User: A binder for this site on an anti-sigma factor antagonist from Streptomycetaceae has to cover greasy side chains while satisfying the polar and charged groups among them. How does a 63-residue minibinder handle that?

Target: MDRQTADSTNRGRLQVTARTEGRSEVVTAAGELDHHTADLLRVPLDEALEQGRSRLVIDCSRLEFCDSTGLNVLLGARLKADAAGGGVHLAGMLPVVARVFEITGADAVFTVHESLEEALAD

Starting binder: MSEEEKERYKKMALEIFQELYQITDDPELADKLLNMLEEAMEEEDPEEYMEKIREFIEMIREQ

Folding the sequences together gives this model.
Amino acid sequence: MDRQTADSTNRGRLQVTARTEGRSEVVTAAGELDHHTADLLRVPLDEALEQGRSRLVIDCSRLEFCDSTGLNVLLGARLKADAAGGGVHLAGMLPVVARVFEITGADAVFTVHESLEEALAD
Amino acid sequence: MSEEEKERYKKMALEIFQELYQITDDPELADKLLNMLEEAMEEEDPEEYMEKIREFIEMIREQ
Repeated sequence: MDRQTADSTNRGRLQVTARTEGRSEVVTAAGELDHHTADLLRVPLDEALEQGRSRLVIDCSRLEFCDSTGLNVLLGARLKADAAGGGVHLAGMLPVVARVFEITGADAVFTVHESLEEALAD
Repeated sequence: MSEEEKERYKKMALEIFQELYQITDDPELADKLLNMLEEAMEEEDPEEYMEKIREFIEMIREQ
């Protein structure tokens, strides 16, 4: 069974893939994160946490839109990851998404990196 | 705004955002809150504008 086909719903406006890199779980979100697509991101994050992987790295370099529902998914994942002794790292946010985090003050509560490489080197 | 005032603003904004999400799942209301927060961030006296945002939250809570 092809693990890549587990994302068969990613033909919509959001594509999400996940992989393990060392001590981190890397989740890549490409496209638009909103109330219609939020579960595509929430589910892999919850699954990683349930498997005991508490250092989550979200590759945001192709994330072109994030509304309030998308932000809430990330805040929820952060609470769970922090409680498990890890955390949520955001990598490569584009300006339009970074603006949403700035407006809400959320950028102060995540570990933010300019690139995926920096997030993984930490 | 000073950097100290911006930090205070961001803490208030996040608390308000999280409070809204505890009382409604409606994305249109949440997006309206984001627009109001953006306007507040651009004001010279954001605390007065934040009062209007809290009134918005209370109106939703009574729904």

Expert: Nothing here is measured in a lab; structures and outcomes alike are computed predictions.

On the binder's first helix, Leu14 and Phe17 cover a largely nonpolar patch that includes target Leu71, Leu75, Thr104 and Val109. On the second, Leu34 meets target Ser68, while Glu38 and Glu42 pair with target Arg99. Each mutant is made from the best binder so far, the reference, and compared with it.

User: What is the expected effect of phenylalanine in place of Leu14 and glycine in place of Tyr21?

Expert: They are expected to diminish binding greatly. Leu14 rests against target Ala106 and Val109, and Tyr21 against target Asn72, but the mutant has no reliable placement. Glycine removes a ring and may loosen the helix, though neither substitution is tested alone.

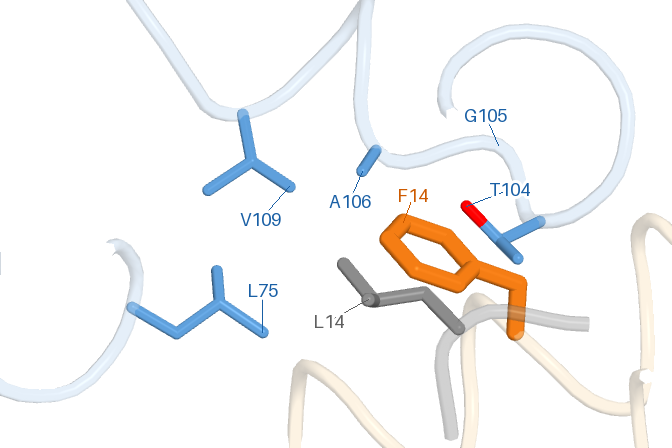
Phenylalanine in place of Leu14 near target Leu75 and Val109, with the old side chain gray, the new orange and target residues blue. Throughout, dashed lines are the polar contacts of just the one model drawn; some don't hold up in repeat predictions, and the text doesn't count them.

User: Is binding worse with tryptophan in place of Ala13, tyrosine in place of Leu14, histidine in place of Tyr21 and aspartate in place of Glu38?

Expert: Yes, it is predicted to be far worse, with no dependable complex. Ala13 sits against target Thr104, where tryptophan may be too bulky, and the shorter aspartate may miss target Arg99.

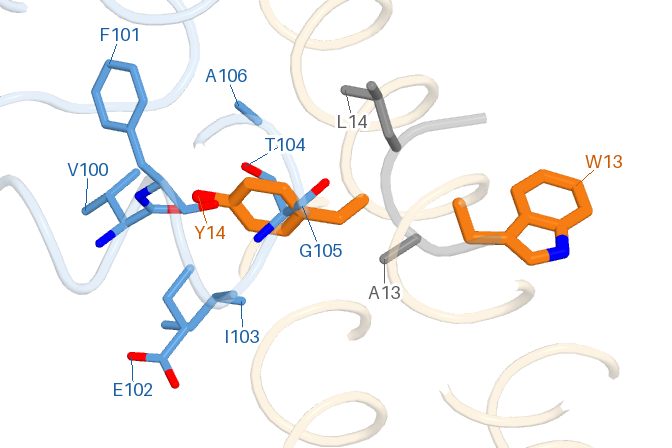
Tryptophan in place of Ala13 and tyrosine in place of Leu14, laid onto the reference pose near target Thr104.

User: What are glutamine in place of Ala30 and asparagine in place of Leu34 likely to do?

Expert: Likely diminish binding sharply. Ala30 grazes target Ser68 and Leu34 lies against it. The mutant's position is uncertain, but burying amides without hydrogen-bond partners could be costly.

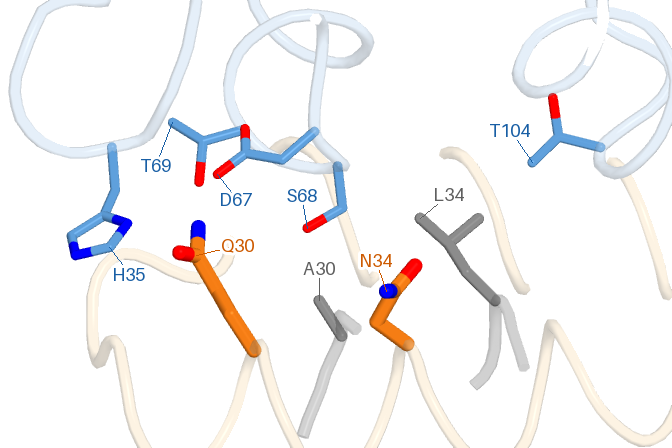
Glutamine in place of Ala30 and asparagine in place of Leu34, overlaid near target Asp67 and Ser68.

User: Do alanine in place of Lys10, valine in place of Pro27, arginine in place of Leu34 and aspartate in place of Glu38 make a gain-of-binding mutant?

Expert: No, it loses heavily in predicted binding and finds no clear fit. Alanine cannot keep Lys10's salt bridge to target Asp107, and arginine brings a long, charged chain to Leu34's packing site. Either could contribute.

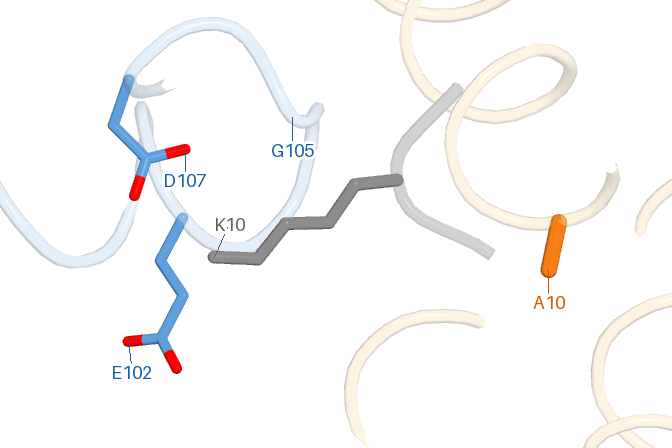
Alanine in place of Lys10, overlaid near target Gly105 and Asp107.

User: What should I expect from serine in place of Phe17, threonine in place of Tyr21, and valine in place of both Leu37 and Glu38?

Expert: Expect much weaker binding, with no settled arrangement. Phe17 spans target Ser68, Leu71, Leu75 and Thr104, a surface that small, polar serine probably leaves uncovered. Threonine and valine also tend to favor helices less.

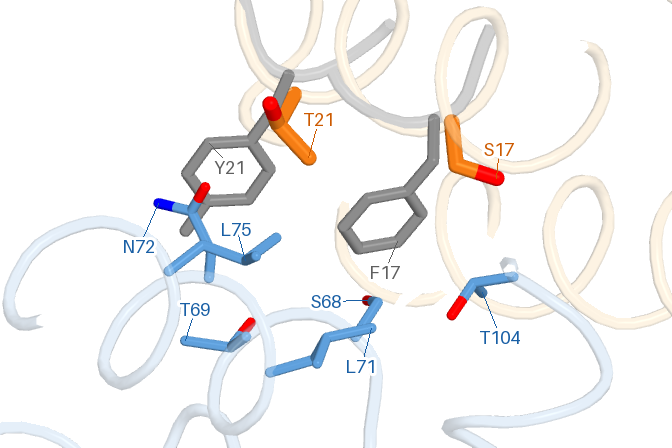
Serine in place of Phe17 and threonine in place of Tyr21, overlaid near target Leu71, Asn72 and Leu75.

User: Is a mutant with serine in place of Leu14 and glutamine in place of Tyr21 worse than the reference?

Expert: Yes, its modelled binding is far worse. No new contacts can be trusted, but serine plausibly gives up Leu14's nonpolar contact with target Ala106 and Val109.

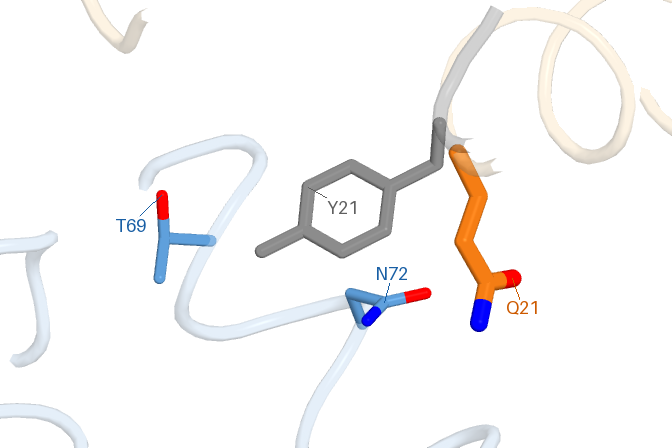
Glutamine in place of Tyr21, overlaid near target Thr69 and Asn72.

User: What's likely with leucine in place of each of Lys10, Tyr21 and Pro27, plus asparagine in place of Leu37?

Expert: Likely a large drop in binding, with the complex unresolved. Leucine lacks Lys10's charge for target Asp107. Leu37 only brushes target Ile103 and Thr104, so asparagine there might instead disturb the binder's own packing.

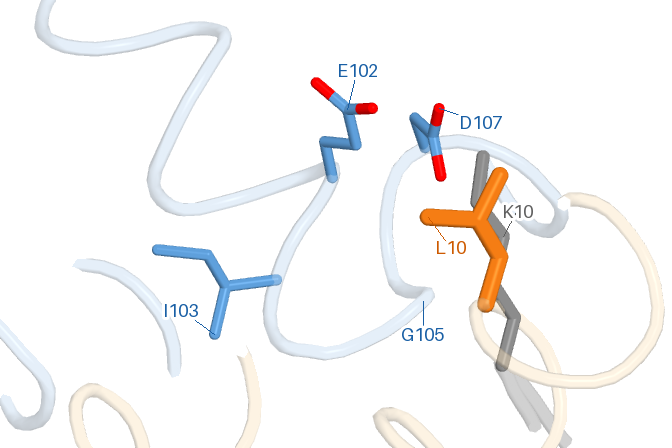
Leucine in place of Lys10, overlaid near target Gly105 and Asp107.

User: Is binding gained with tyrosine in place of Ala13, histidine in place of Phe17, tryptophan in place of Gln18 and leucine in place of Ala30?

Expert: No, a large loss is predicted, without a convincing pose. Histidine is more polar than the Phe17 ring lying on target Leu71 and Leu75, and the other substitutions all add bulk that may crowd the interface.

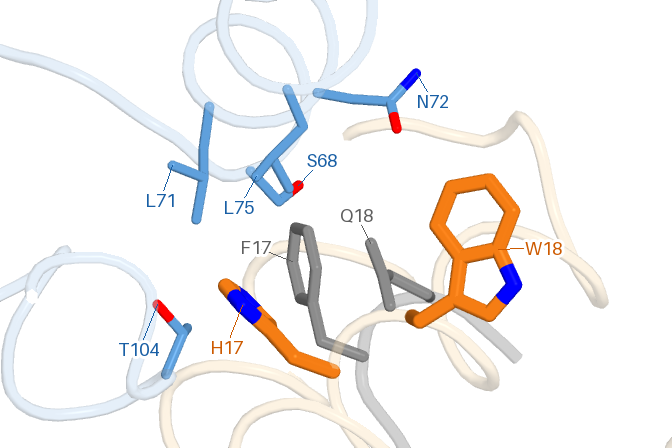
Histidine in place of Phe17 and tryptophan in place of Gln18, overlaid near target Leu71 and Leu75.

User: What is the expected effect of arginine in place of Lys10 and tyrosine in place of Leu14?

Expert: Binding is expected to fall steeply, and the placement becomes unreliable. Arginine keeps the charge that pairs with target Asp107 but changes its shape. Tyrosine might bury an unpaired hydroxyl near target Val109.

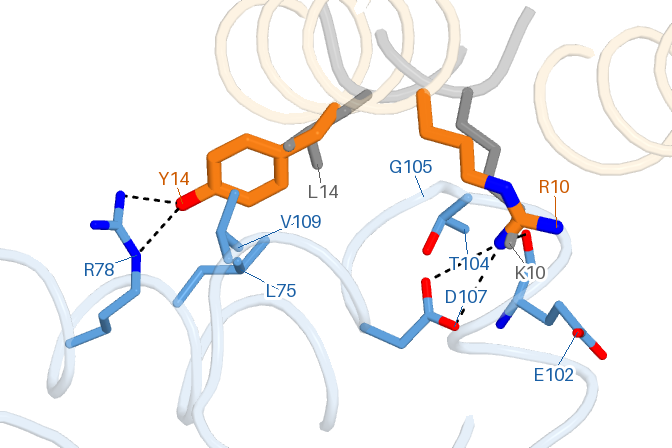
Arginine in place of Lys10 and tyrosine in place of Leu14, near target Asp107 and Val109.

User: Is binding worse with threonine in place of Tyr21, glutamine in place of Leu34, methionine in place of Leu37 and tyrosine in place of Met41?

Expert: Yes, far worse in the prediction, which yields no firm contacts. Met41 lies along target Glu102 and Ile103, where a rigid ring may fit poorly, and glutamine makes binder position 34 polar.

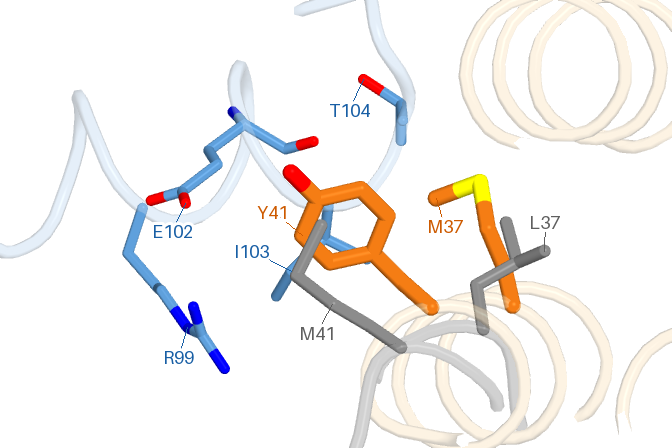
Methionine in place of Leu37 and tyrosine in place of Met41, overlaid near target Glu102 and Ile103.

User: What are phenylalanine in place of Leu14, glycine in place of Ala30, arginine in place of Asn35 and phenylalanine in place of Leu37 likely to do?

Expert: Likely diminish binding greatly, leaving the docking uncertain. Asn35 has no steady target partner. A ring replacing Leu37 might crowd target Ile103 and Thr104, but the contacts single out no cause.

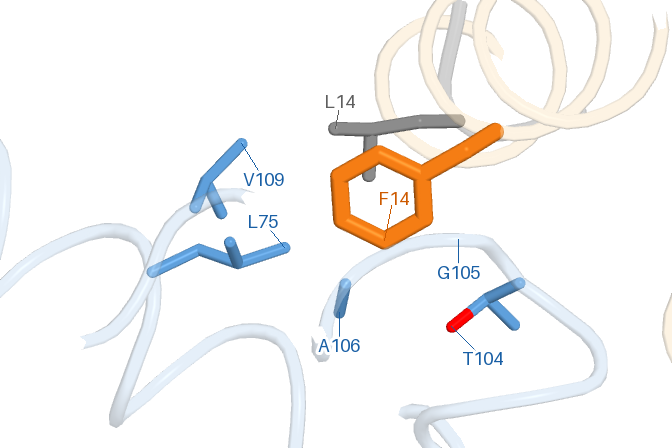
Phenylalanine in place of Leu14, overlaid near target Leu75, Ala106 and Val109.

User: Should tyrosine in place of Phe17 with asparagine in place of Pro27 count as a gain?

Expert: No, predicted binding drops a long way, and no dependable pose emerges. Tyrosine adds a hydroxyl near target Ser68, while asparagine removes the proline ring resting on target His35. Their effects cannot be separated here.

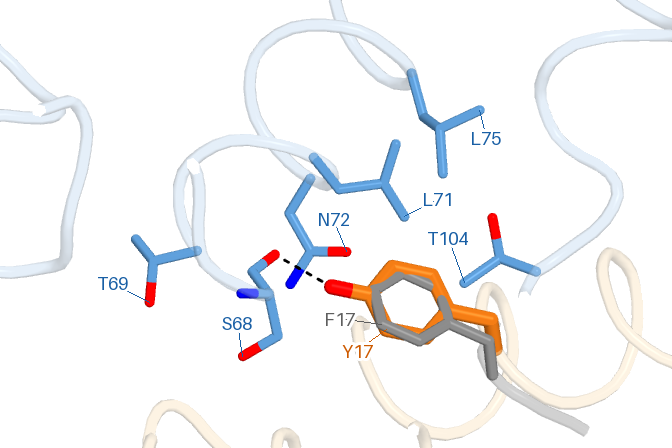
Tyrosine in place of Phe17, near target Ser68, Leu71 and Asn72.

User: What should I expect from isoleucine in place of Leu34 and glycine in place of Glu38?

Expert: They are expected to enhance binding, and this mutant becomes the reference. Ile34 keeps the contact with target Ser68 and adds target Thr104. Gly38 gives up the salt bridge to target Arg99 and only skims target Ile103. Isoleucine's branching may fit well enough to outweigh those losses, though neither substitution is isolated.

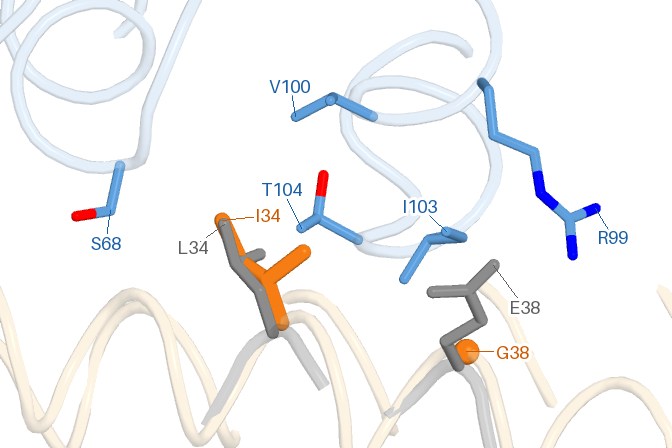
Isoleucine in place of Leu34 and glycine in place of Glu38, near target Ser68, Arg99 and Thr104.

User: Is a mutant with glycine in place of Ala30 and asparagine in place of Asp31 worse than this reference?

Expert: No, it is predicted to bind better, and both substitutions carry forward. Asp31 hydrogen-bonds to target Ser68 but sits near another negative charge, target Asp67. Neutral Asn31 hydrogen-bonds to both. Gly30, like alanine, just grazes target Ser68.

Elsewhere, binder Phe17 gains contact with target Asn72, and binder Tyr21 loses a hydrogen bond to the backbone of target Ser68. The benefit could come from the amide or from a small shift that glycine allows.

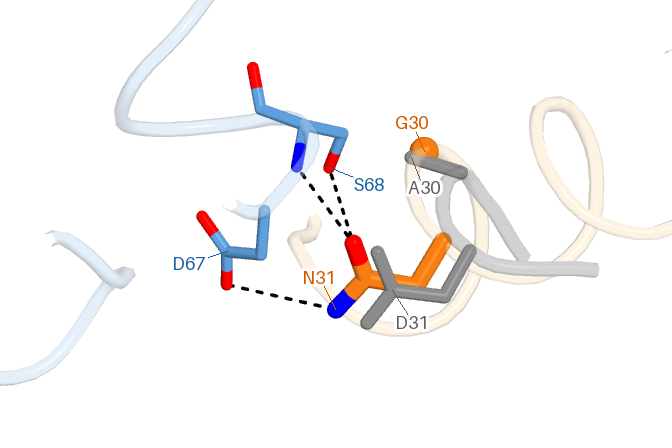
Glycine in place of Ala30 and asparagine in place of Asp31, near target Asp67 and Ser68.

User: What's likely with serine in place of Ala13, phenylalanine in place of Leu14, tyrosine in place of Phe17 and asparagine in place of Tyr21?

Expert: Likely enhanced binding, so all four join the reference. Phe14 keeps leucine's contacts with target Leu75, Gly105, Ala106 and Val109. It also retains the backbone hydrogen bond to target Thr104 and now presses against that residue. Tyr17 preserves the ring's packing, reaches target Thr104, and hydrogen-bonds to the target's Asn72 and Ser68 backbone.

Asn21 leaves target Ser68 and hydrogen-bonds to target Asn72, Ser13 stays against target Thr104, and the backbone of binder Asn31 loses its bond to target Ser68. Phe14 and Tyr17 each appear in much poorer mutants too, so their value seems to depend on their neighbors. Perhaps the smaller Asn21 leaves room for Tyr17's hydroxyl.

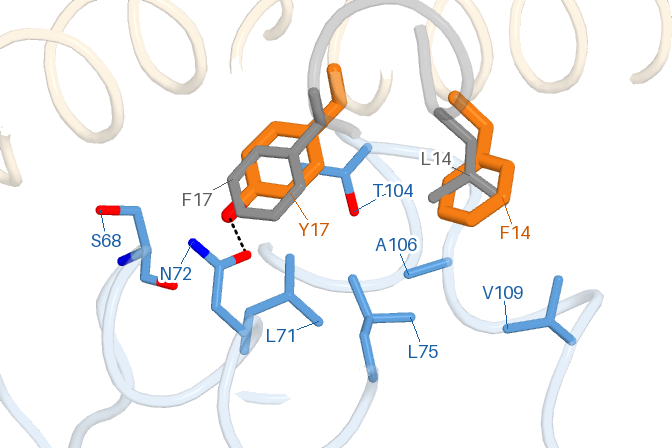
Phenylalanine in place of Leu14 and tyrosine in place of Phe17, near target Ser68, Asn72, Leu75 and Thr104.

User: Do threonine in place of Ser2 and aspartate in place of Asn31 make a gain-of-binding mutant?

Expert: No, predicted binding is about the same, and the reference stays. Binder position 2 lies in a loop with no lasting target contact either way. Asp31 again faces the like charge of target Asp67 but still hydrogen-bonds to target Ser68. This suggests that removing the charge is not enough to explain the earlier gain.

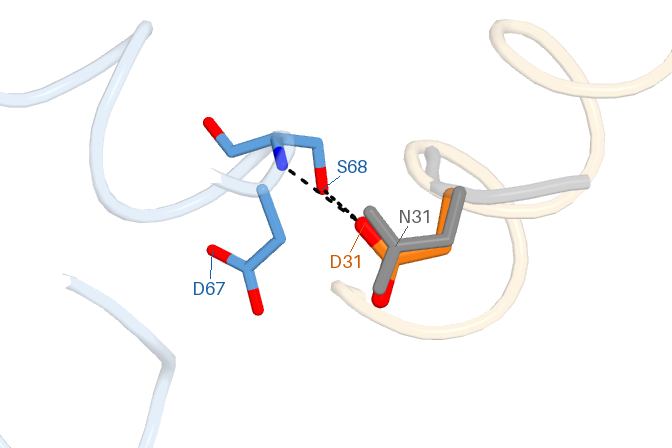
Aspartate in place of Asn31, near target Asp67 and Ser68.

User: What is the expected effect of tryptophan in place of Phe14, phenylalanine in place of Tyr17, methionine in place of Asn31 and leucine in place of Ile34?

Expert: They are expected to diminish binding severely, with no credible pose. The side chains at binder positions 17 and 31 lose the groups that hydrogen-bond to target Asp67, Ser68 and Asn72, and tryptophan may overfill Phe14's site.

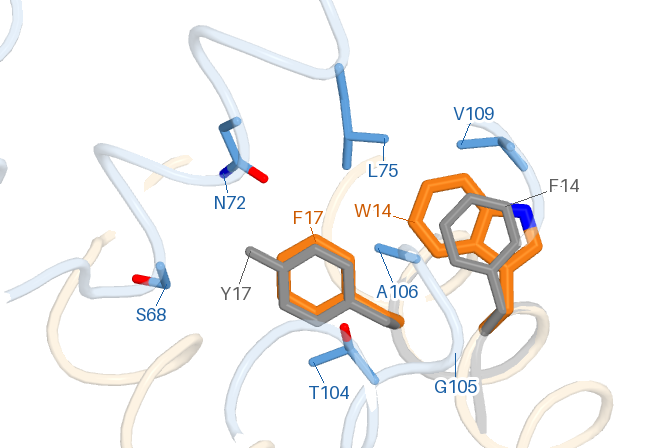
Tryptophan in place of Phe14 and phenylalanine in place of Tyr17, overlaid near target Asn72 and Leu75.

User: Is binding worse with leucine in place of Phe14 and glutamate in place of Asn31?

Expert: Yes, computed binding is far worse and the geometry uncertain. Leucine serves in earlier references but may fill the space by target Thr104 less well. Since aspartate is tolerated at binder position 31, glutamate's extra length near target Asp67 is a likelier problem than charge alone.

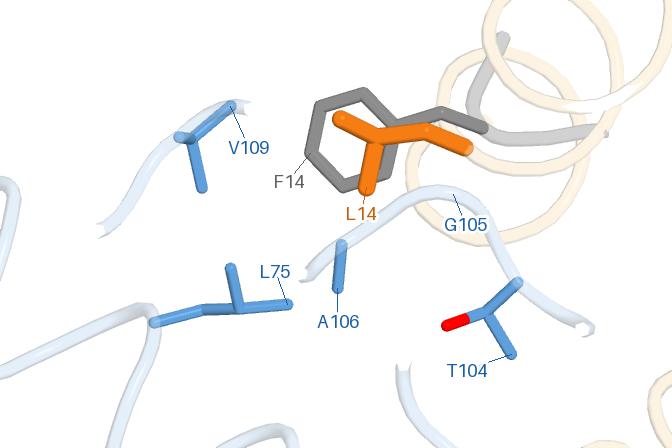
Leucine in place of Phe14, overlaid near target Leu75, Thr104 and Val109.

User: What are isoleucine in place of both Lys10 and Gly38, serine in place of Asn21 and glutamine in place of Pro27 likely to do?

Expert: Likely diminish binding greatly, with no secure placement. The mutant removes the partners of target Asp107 and His35, and serine may not reach target Asn72 as Asn21 does.

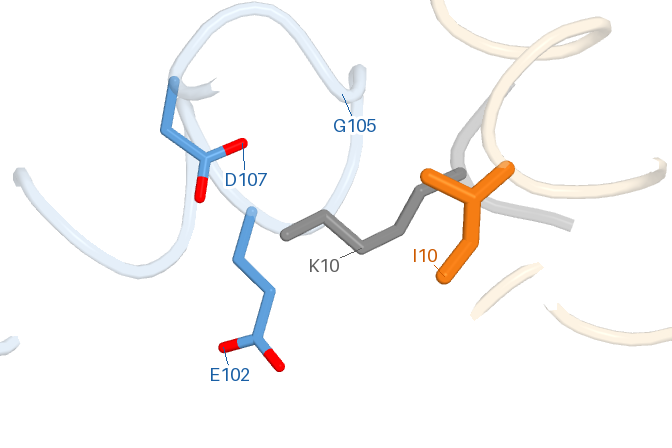
Isoleucine in place of Lys10, overlaid near target Gly105 and Asp107.

User: Which design is best overall?

Expert: The reference carrying Ser13, Phe14, Tyr17, Asn21, Gly30, Asn31, Ile34 and Gly38. It is predicted to bind far better than the starting binder, and its interface is modelled with confidence.

Final binder: MSEEEKERYKKMSFEIYQELNQITDDPELGNKLINMLGEAMEEEDPEEYMEKIREFIEMIREQ

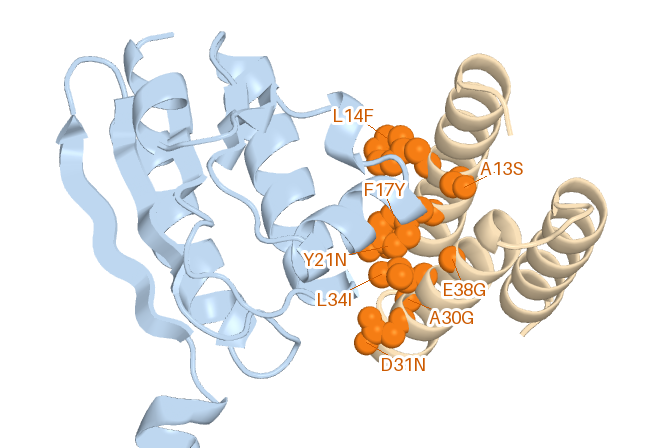
The whole final complex, with the target pale blue, the binder pale orange and side chains that differ from the start as orange spheres.

User: What does this target want from a binder?

Expert: The predictions favor a nonpolar center edged with hydrogen bonds. On the binder's first helix, Phe14 covers target Leu75, Thr104 and Val109, while Tyr17 offers a ring to target Leu71 and Leu75 and a hydroxyl to target Ser68 and Asn72. They fare best alongside a small residue at 13 and a short amide at 21.

On the second helix, the predictions favor asparagine or aspartate at 31 for target Ser68, and a branched nonpolar side chain at 34 for target Ser68 and Thr104. Glycine is accepted at 30 and 38. Around the edge, every improved mutant keeps binder Lys10 and Glu42, which pair with target Asp107 and Arg99, and binder Pro27 and Met41, which rest on target His35 and Ile103.

The predictions disfavor mutants with serine at binder position 14 or 17, tyrosine or tryptophan at 14, large rings at 13, long side chains at 31, polar ones at 34, or replacements for Lys10 or Pro27. Every mutant combines substitutions, so these preferences are best applied to neighboring positions together.